The target is the protein component of bacterial ribonuclease P.

Target sequence: MGLSPAKERFCFPKRLVIKKSREFNLVFRQGKRFGGCGFSLVFLENGYGFSRIGISVNRRIKGAVRRNRIKRIIRESFRLNRKIYPQCADLVFVVWPDFDLRSPAEITAAVAKINGFDPAEK

Starting antibody Fv, with heavy (HC) and light (LC) chains each numbered sequentially: VH: EVQLVESGGGLVQPGGSLRLSCAASGFTFSDYSIHWVRQAPGKGLEWVASIIVDSSTTYYADSVKGRFTISADTSKNTAYLQMNSLRAEDTAVYYCARVDYIDGSTPLGYWGQGTLVTVSS VL: DIQMTQSPSSLSASVGDRVTITCRASQSIGYFLAWYQQKPGKAPKLLIYSAASLQSGVPSRFSGSRSGTDFTLTISSLQPEDFATYYCQQGFSDPWTFGQGTKVEIK

Computed backbone of the complex, before any changes:
């Protein structure tokens, strides 16, 4: 696939982020679940030409600085490594209390290892 | 206040049919999934069927596939379980329940009081 | 199908006791596990969701934990109103399945 005109500038526009409760609930209701160590992914194909990411940090994970850092490194993994994530899907990244990944690279490696995860490949 | 009220239970012969109703109130019905869970006398809980109301997507336990049909009527805020070809092992209290979308785990947060179905000669 | 195996099937305990009920999933289900309490003649009541998160209105003496595919419900100091049957339930994949239940009886 040759998408050279819209070069990958590693931008993260707001349109790529799921923020509304109804959108999260739709993915949770209809989406397919995949488990990782300390996190889960739920994804639902959308009708857009691009994927979106929402991040759900479990309420038992305390501290605004910690919670915001977790969200930041997950968004960076998604922004920098779009190919390992589902294409044209709404994705919710669910962070559980035993989450121990500390960098975008670690998150990317962990996502790539999910058993049975097939980002829109047949 | 979220409420689920089941009705339509009763005594029926093997091979007979019965339709259960689950009247919902206190929430936007079309935004949720409705589930039927049954419990035979003295036994544990068994998931039976579910419907995603807005898409009408349905799921069934293997024990009831081909015999039971779940449906929903958004104009009446009511889910239904049509039970055909009933067997003695279908004897149970039938609960309807609504998923609670808290954090992606989707637990059954709200339950009705249950309605008894007895399948006996 | 994912099998949920509870232990014990029943237990007797005194008011004030610490009670532990376990549930094992036959495969990984992450944190997609709920605990329910059911009293005779009543509908089940959600206690714990996401393996360890306490439902609103549930007393803090209830807690849940996860280690791999093993899940635990703990009542730190048993009260008279806690005599009931407890069920775990996985919500990871269809069909949703319940454990067989654990009956907690007064000694």

Nothing here was measured: all structures and effects on binding come from a structure prediction model.

Is the HC p.Ser33Asn mutant predicted to be better than the starting design, worse, or tied? Better. In CDR-H1, Ser33 only grazes target Arg29. The longer asparagine rests against that arginine and hydrogen-bonds to its backbone, which probably explains the gain. This mutant becomes the current lead.

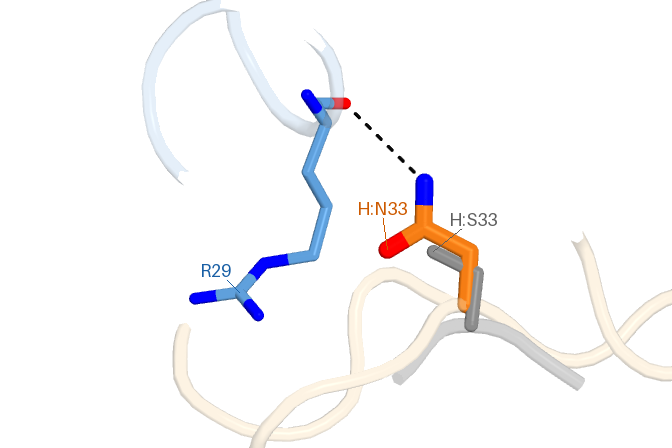
HC p.Ser33Asn beside target Arg29, with the old side chain in gray, the new one in orange and target residues in blue. These views use one predicted model apiece and draw its polar contacts as dashes; the description keeps to bonds found in a majority of the models.

What is the predicted verdict on HC p.Tyr101Asp with LC p.Tyr49Asp: tighter, looser or the same binding? Much looser. In the current lead, Tyr101 of CDR-H3 lies against the target helix at Asn25, Phe28 and Arg29, while framework Tyr49 hydrogen-bonds to target Arg59. The mutant cannot be placed with confidence. Aspartates may seem suited to nearby arginines, but they lack tyrosine's reach and broad ring. Either loss could be responsible.

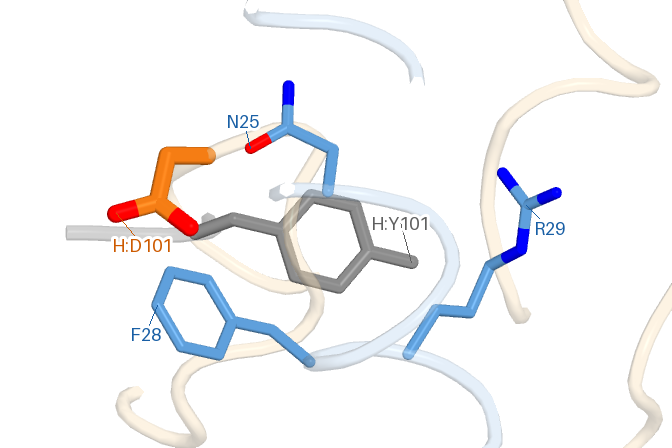
HC p.Tyr101Asp, laid onto the earlier design's pose, with target Asn25, Phe28 and Arg29.

Do HC p.Tyr32Asp and HC p.Ile52Tyr together make a stronger or a weaker predicted binder than the current lead? A weaker one. Position 32, in CDR-H1, loses its faint contact with target Arg29. In CDR-H2, Ile52 sits against target Arg29 and Gln30, but tyrosine keeps only Gln30. HC Asn33 also stops packing against Arg29. A poorer fit around that arginine is the likely cause, though the two replacements cannot be separated.

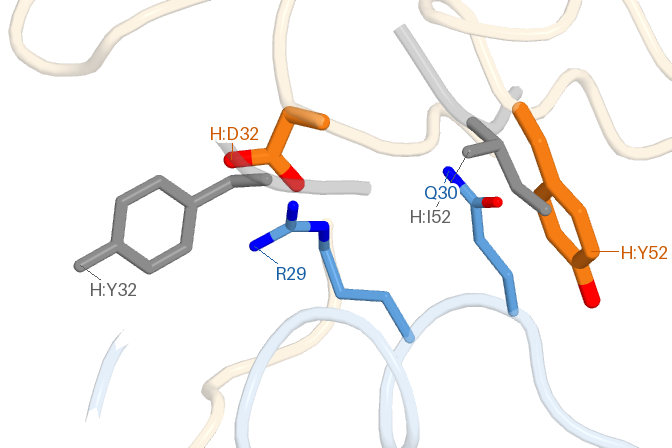
HC p.Ile52Tyr and HC p.Tyr32Asp with target Arg29 and Gln30.

If HC p.Ser55Arg and LC p.Phe92Ser are introduced, what happens to predicted binding? It decreases sharply, and the model finds no reliable pose. Ser55 of CDR-H2 only brushes target Gln30, whereas Phe92 of CDR-L3 leans on target Arg33. Removing that ring could be costly, and so could adding positive charge near an arginine-rich surface.

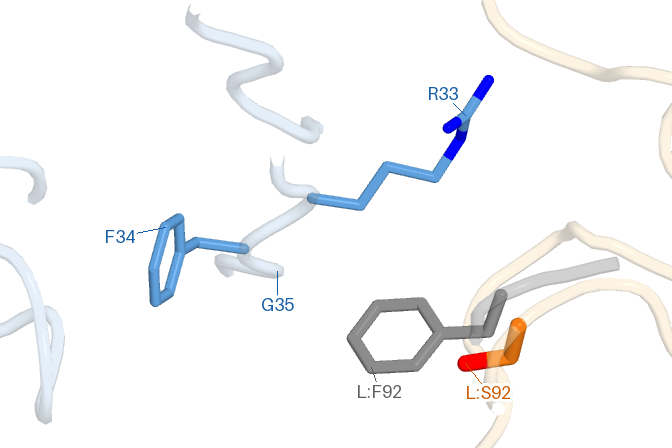
LC p.Phe92Ser with target Arg33, Phe34 and Gly35.

Would you tag LC p.Phe32Ile as a predicted gain, loss or tie? A tie. Phe32 of CDR-L1 covers target Arg33, Ser40 and Trp96, while isoleucine holds only Trp96. Hydrophobic contact with the tryptophan may be enough to maintain the fit. The current lead keeps phenylalanine.

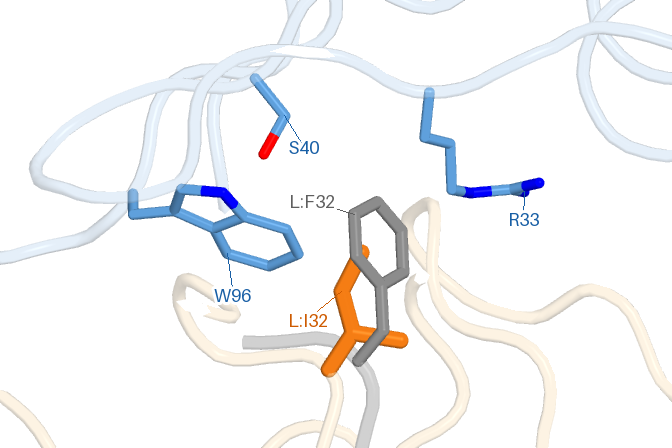
LC p.Phe32Ile with target Arg33, Ser40 and Trp96.

Is binding expected to be tighter, looser or the same with HC p.Gly104Thr? Far looser. Gly104 of CDR-H3 lightly touches target Phe28, Arg33, Ser56 and Val94, and with threonine no dependable pose emerges. There may be no room for a branched side chain, or the loop may need a backbone shape that glycine adopts most easily. Light contacts evidently do not make a position free to change.

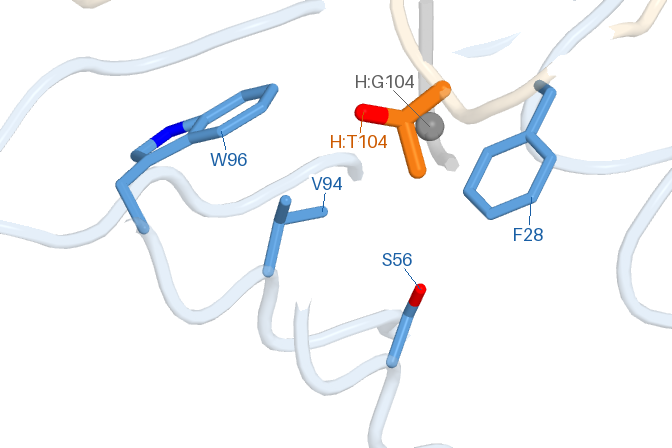
HC p.Gly104Thr with target Phe28, Ser56, Val94 and Trp96.

Which better describes HC p.Ser30Ala in the model, a stronger binder or a weaker one? Neither; it is about equivalent. Ser30 of CDR-H1 makes only glancing contact with target Arg29, and Ala30 hydrogen-bonds to it through the binder's backbone. Elsewhere, HC Asp103 gains packing and a salt bridge with target Arg59. These additions bring no clear benefit, and the replacement is not kept.

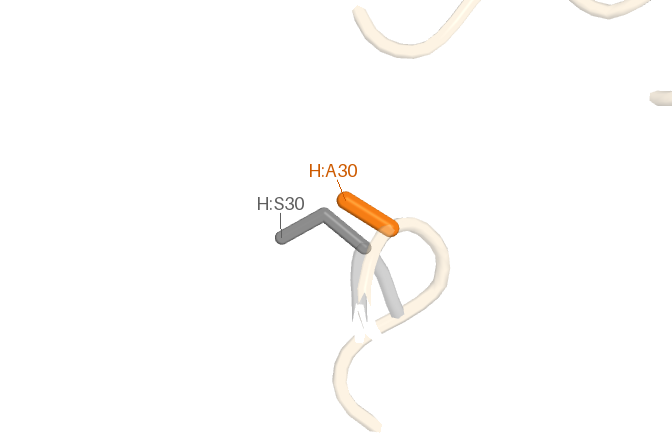
HC p.Ser30Ala, with no target residue close enough to be drawn.

What happens to predicted binding when HC p.Asn33Trp goes in? It decreases. Like asparagine, tryptophan packs against target Arg29 and hydrogen-bonds to its backbone, so the contacts do not explain the drop. The large ring may simply be harder to accommodate than a compact amide.

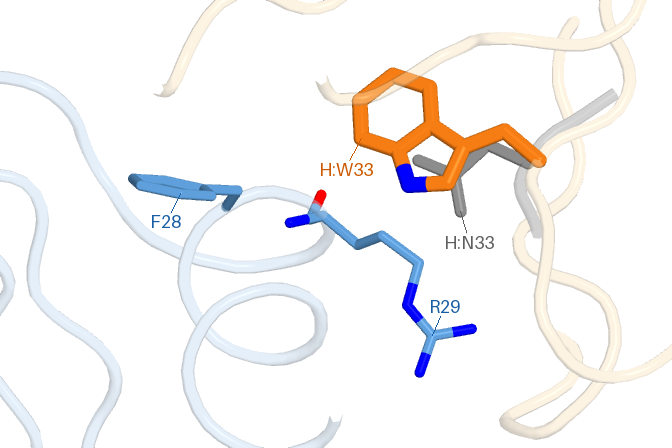
HC p.Asn33Trp with target Phe28 and Arg29.

Does the mutant carrying HC p.Asp54Ala and HC p.Gly104Leu come out better, worse or tied in the prediction? Much worse, with its placement on the target left uncertain. Asp54 of CDR-H2 forms a salt bridge with target Arg29 and a hydrogen bond with Gln30, and alanine's side chain can make neither. Leucine adds bulk where threonine alone was already damaging, so it could account for the result without any cost from alanine.

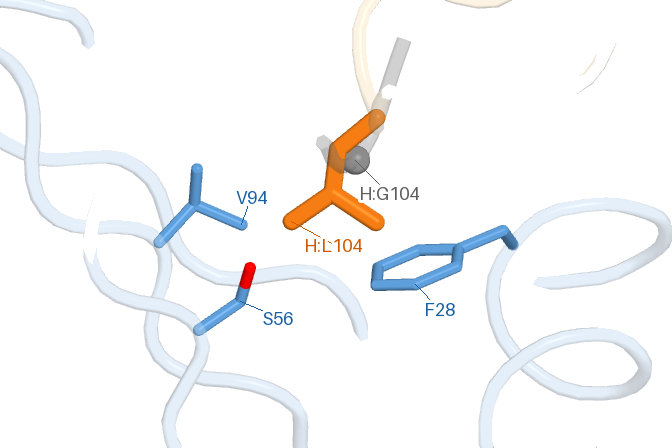
HC p.Gly104Leu with target Phe28, Ser56 and Val94.

What verdict does the model give LC p.Phe32Tyr: tighter, looser or unchanged? Tighter. Tyrosine covers the same target residues as phenylalanine: Arg33, Ser40 and Trp96. Its hydroxyl may suit this partly polar patch, though no new hydrogen bond appears there. HC Asp103 gains packing and a salt bridge with target Arg59, but it also did so in the tied HC p.Ser30Ala mutant, so the cause remains unclear. Tyr32 joins HC Asn33 in the current lead.

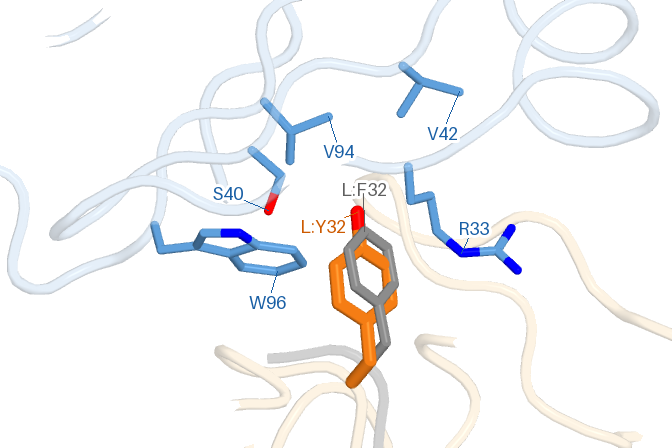
LC p.Phe32Tyr with target Arg33, Ser40, Val42, Val94 and Trp96.

Is the mutant with HC p.Asp54Ser and LC p.Tyr49Phe predicted to be a stronger or a weaker binder? A weaker one. Ser54 has no stable contact with the target, giving up the salt bridge to Arg29 and the hydrogen bond to Gln30. Phe49, lacking the hydroxyl, loses the hydrogen bond to target Arg59 and merely skims it. Both replacements remove a polar partner from an arginine, and either could matter.

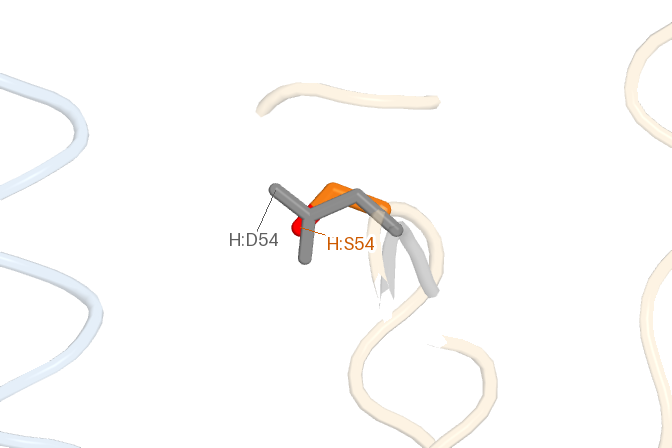
HC p.Asp54Ser, with the old binder laid onto the new pose and no target residue close enough to be drawn.

Suppose LC p.Ala52Leu is introduced: how does predicted binding respond? It stays about where it was. Ala52 of CDR-L2 hardly reaches target Arg60, while leucine packs against it. Extra nonpolar contact with a flexible, charged loop residue seems to be worth little, and the current lead retains alanine.

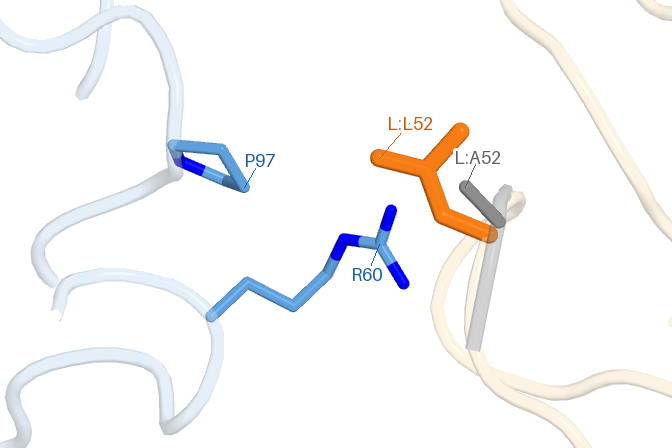
LC p.Ala52Leu with target Arg60 and Pro97.

Which tag fits the prediction for HC p.Asp103Gly: better, worse or tie? Worse. Asp103 of CDR-H3 nestles against target Asn58 and Arg59 and pairs with the arginine's charge. Glycine leaves only faint contacts with target Asn58 and Trp96. LC Ser50 gains packing against Trp96, apparently too little to compensate. A second consecutive glycine may also make the binder's loop floppier.

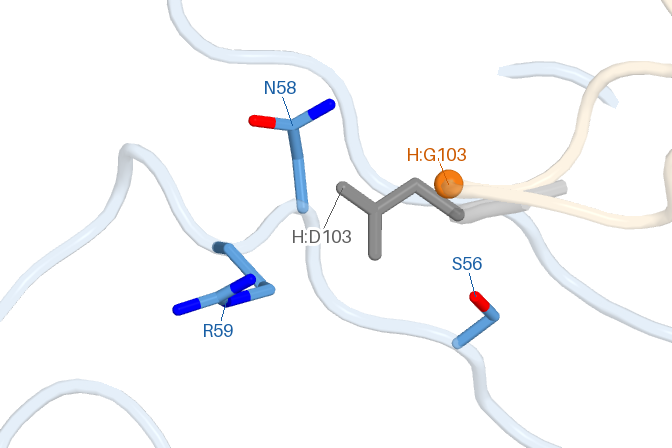
HC p.Asp103Gly with target Ser56, Asn58 and Arg59.

Should HC p.Ile52Thr with LC p.Asp94Asn bind more tightly, more loosely or the same, according to the model? More tightly. Threonine, branched like isoleucine, preserves the packing against target Arg29 and Gln30 and adds a hydrogen bond to the Arg29 backbone. HC Asp54 now packs against Arg29 too, although HC Asp103 loses its salt bridge to target Arg59. Position 94, in CDR-L3, has no lasting target contact before or after. Thr52 is thus the likelier contributor, but it is not tested alone. Both replacements enter the current lead.

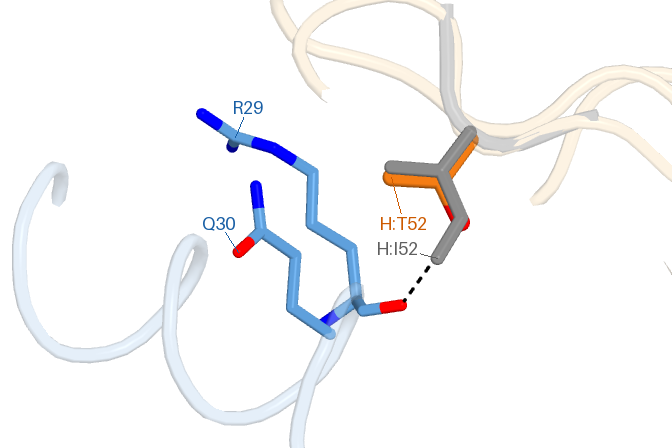
HC p.Ile52Thr with target Arg29 and Gln30.

Which better describes the prediction for HC p.Asn33Trp with HC p.Ser55Lys, a stronger binder or a weaker one? A much weaker one. Trp33 still lies against target Arg29, but this time the hydrogen bond to its backbone is gone, and HC Asp54 no longer packs there. New contacts from Lys55 to target Gln30 and from HC Thr106 to target Phe28 do not make up the difference. Tryptophan was unfavorable alone in an earlier lead, and lysine's positive charge may add to the cost.

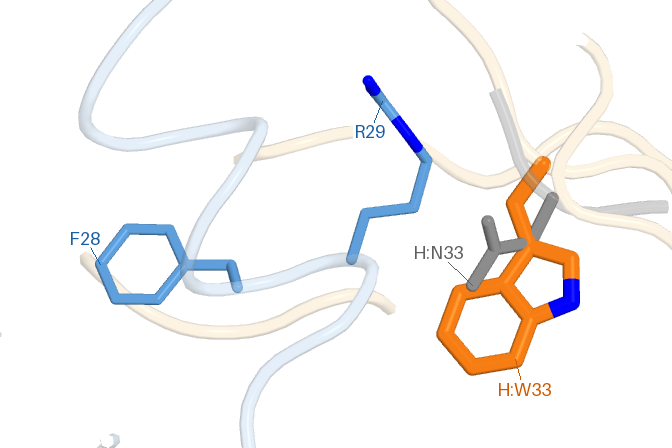
HC p.Asn33Trp with target Phe28 and Arg29.

What becomes of predicted binding if HC p.Asn33Glu and LC p.Gly91Gln are introduced? It falls steeply. Glu33 packs against target Arg29 without forming a salt bridge, and its carboxylate cannot donate a hydrogen bond to the backbone as an amide can. HC Asp54 again loses its packing on Arg29. In CDR-L3, Gln91 touches target Arg33 as lightly as glycine does, while LC Ala52 gains contact with target Arg60. The lost hydrogen bond is a plausible cause, but a cost from glutamine cannot be excluded.

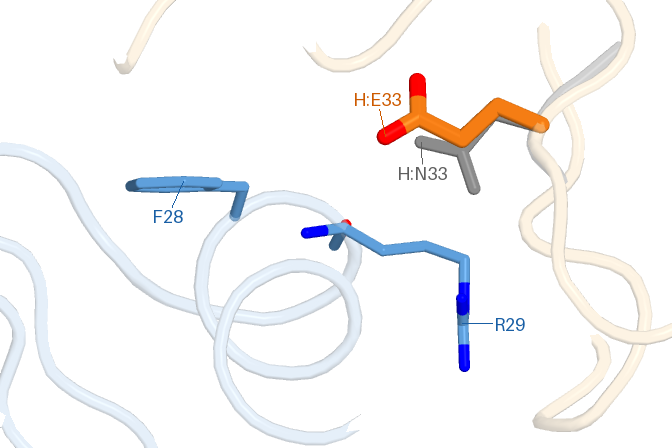
HC p.Asn33Glu with target Phe28 and Arg29.

The best design overall carries HC p.Ser33Asn, HC p.Ile52Thr, LC p.Phe32Tyr and LC p.Asp94Asn. It is predicted to bind far better than the starting design, with a confidently modelled interface.

Final sequence: VH: EVQLVESGGGLVQPGGSLRLSCAASGFTFSDYNIHWVRQAPGKGLEWVASITVDSSTTYYADSVKGRFTISADTSKNTAYLQMNSLRAEDTAVYYCARVDYIDGSTPLGYWGQGTLVTVSS VL: DIQMTQSPSSLSASVGDRVTITCRASQSIGYYLAWYQQKPGKAPKLLIYSAASLQSGVPSRFSGSRSGTDFTLTISSLQPEDFATYYCQQGFSNPWTFGQGTKVEIK

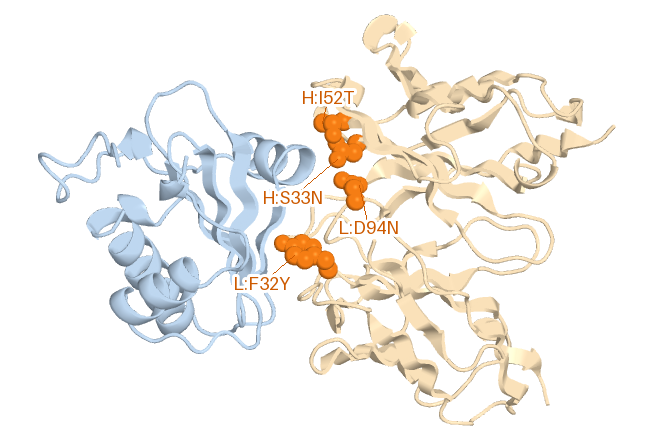
The whole final complex, with the target in pale blue, the binder in pale orange and side chains that differ from the start as orange spheres.

Against this target, the predictions favor a close polar fit around the helix bearing Arg29 and Gln30. Compact residues at HC 33 and 52, asparagine and threonine, hydrogen-bond to the Arg29 backbone. HC Asp54 pairs with the Arg29 side chain, and the ring of HC Tyr101 lies along target Asn25, Phe28 and Arg29. Further along CDR-H3, the model prefers glycine at HC 104 and aspartate at HC 103, which in the final design hydrogen-bonds to target Asn58 and the Arg59 backbone.

On the light chain, the favored design uses aromatic rings: LC Tyr32 over target Arg33, Ser40 and Trp96, LC Phe92 over target Arg33 to Gly35, and LC Tyr31 over target Trp96 to Asp98. LC Arg66 adds a salt bridge to target Asp98, though neither it nor LC Tyr31 is varied here.

The clearest things to avoid are added bulk at HC 104, tryptophan at HC 33 and loss of the HC 103 side chain. Paired replacements suggest, less firmly, keeping HC Asp54, HC Tyr101, LC Tyr49 and LC Phe92, and avoiding positive charge at HC 55. Although the site is rich in arginine, every mutant that adds an acidic residue fares worse, always alongside another change, so the predictions appear to favor precise hydrogen bonds and snug packing over opposite charge alone.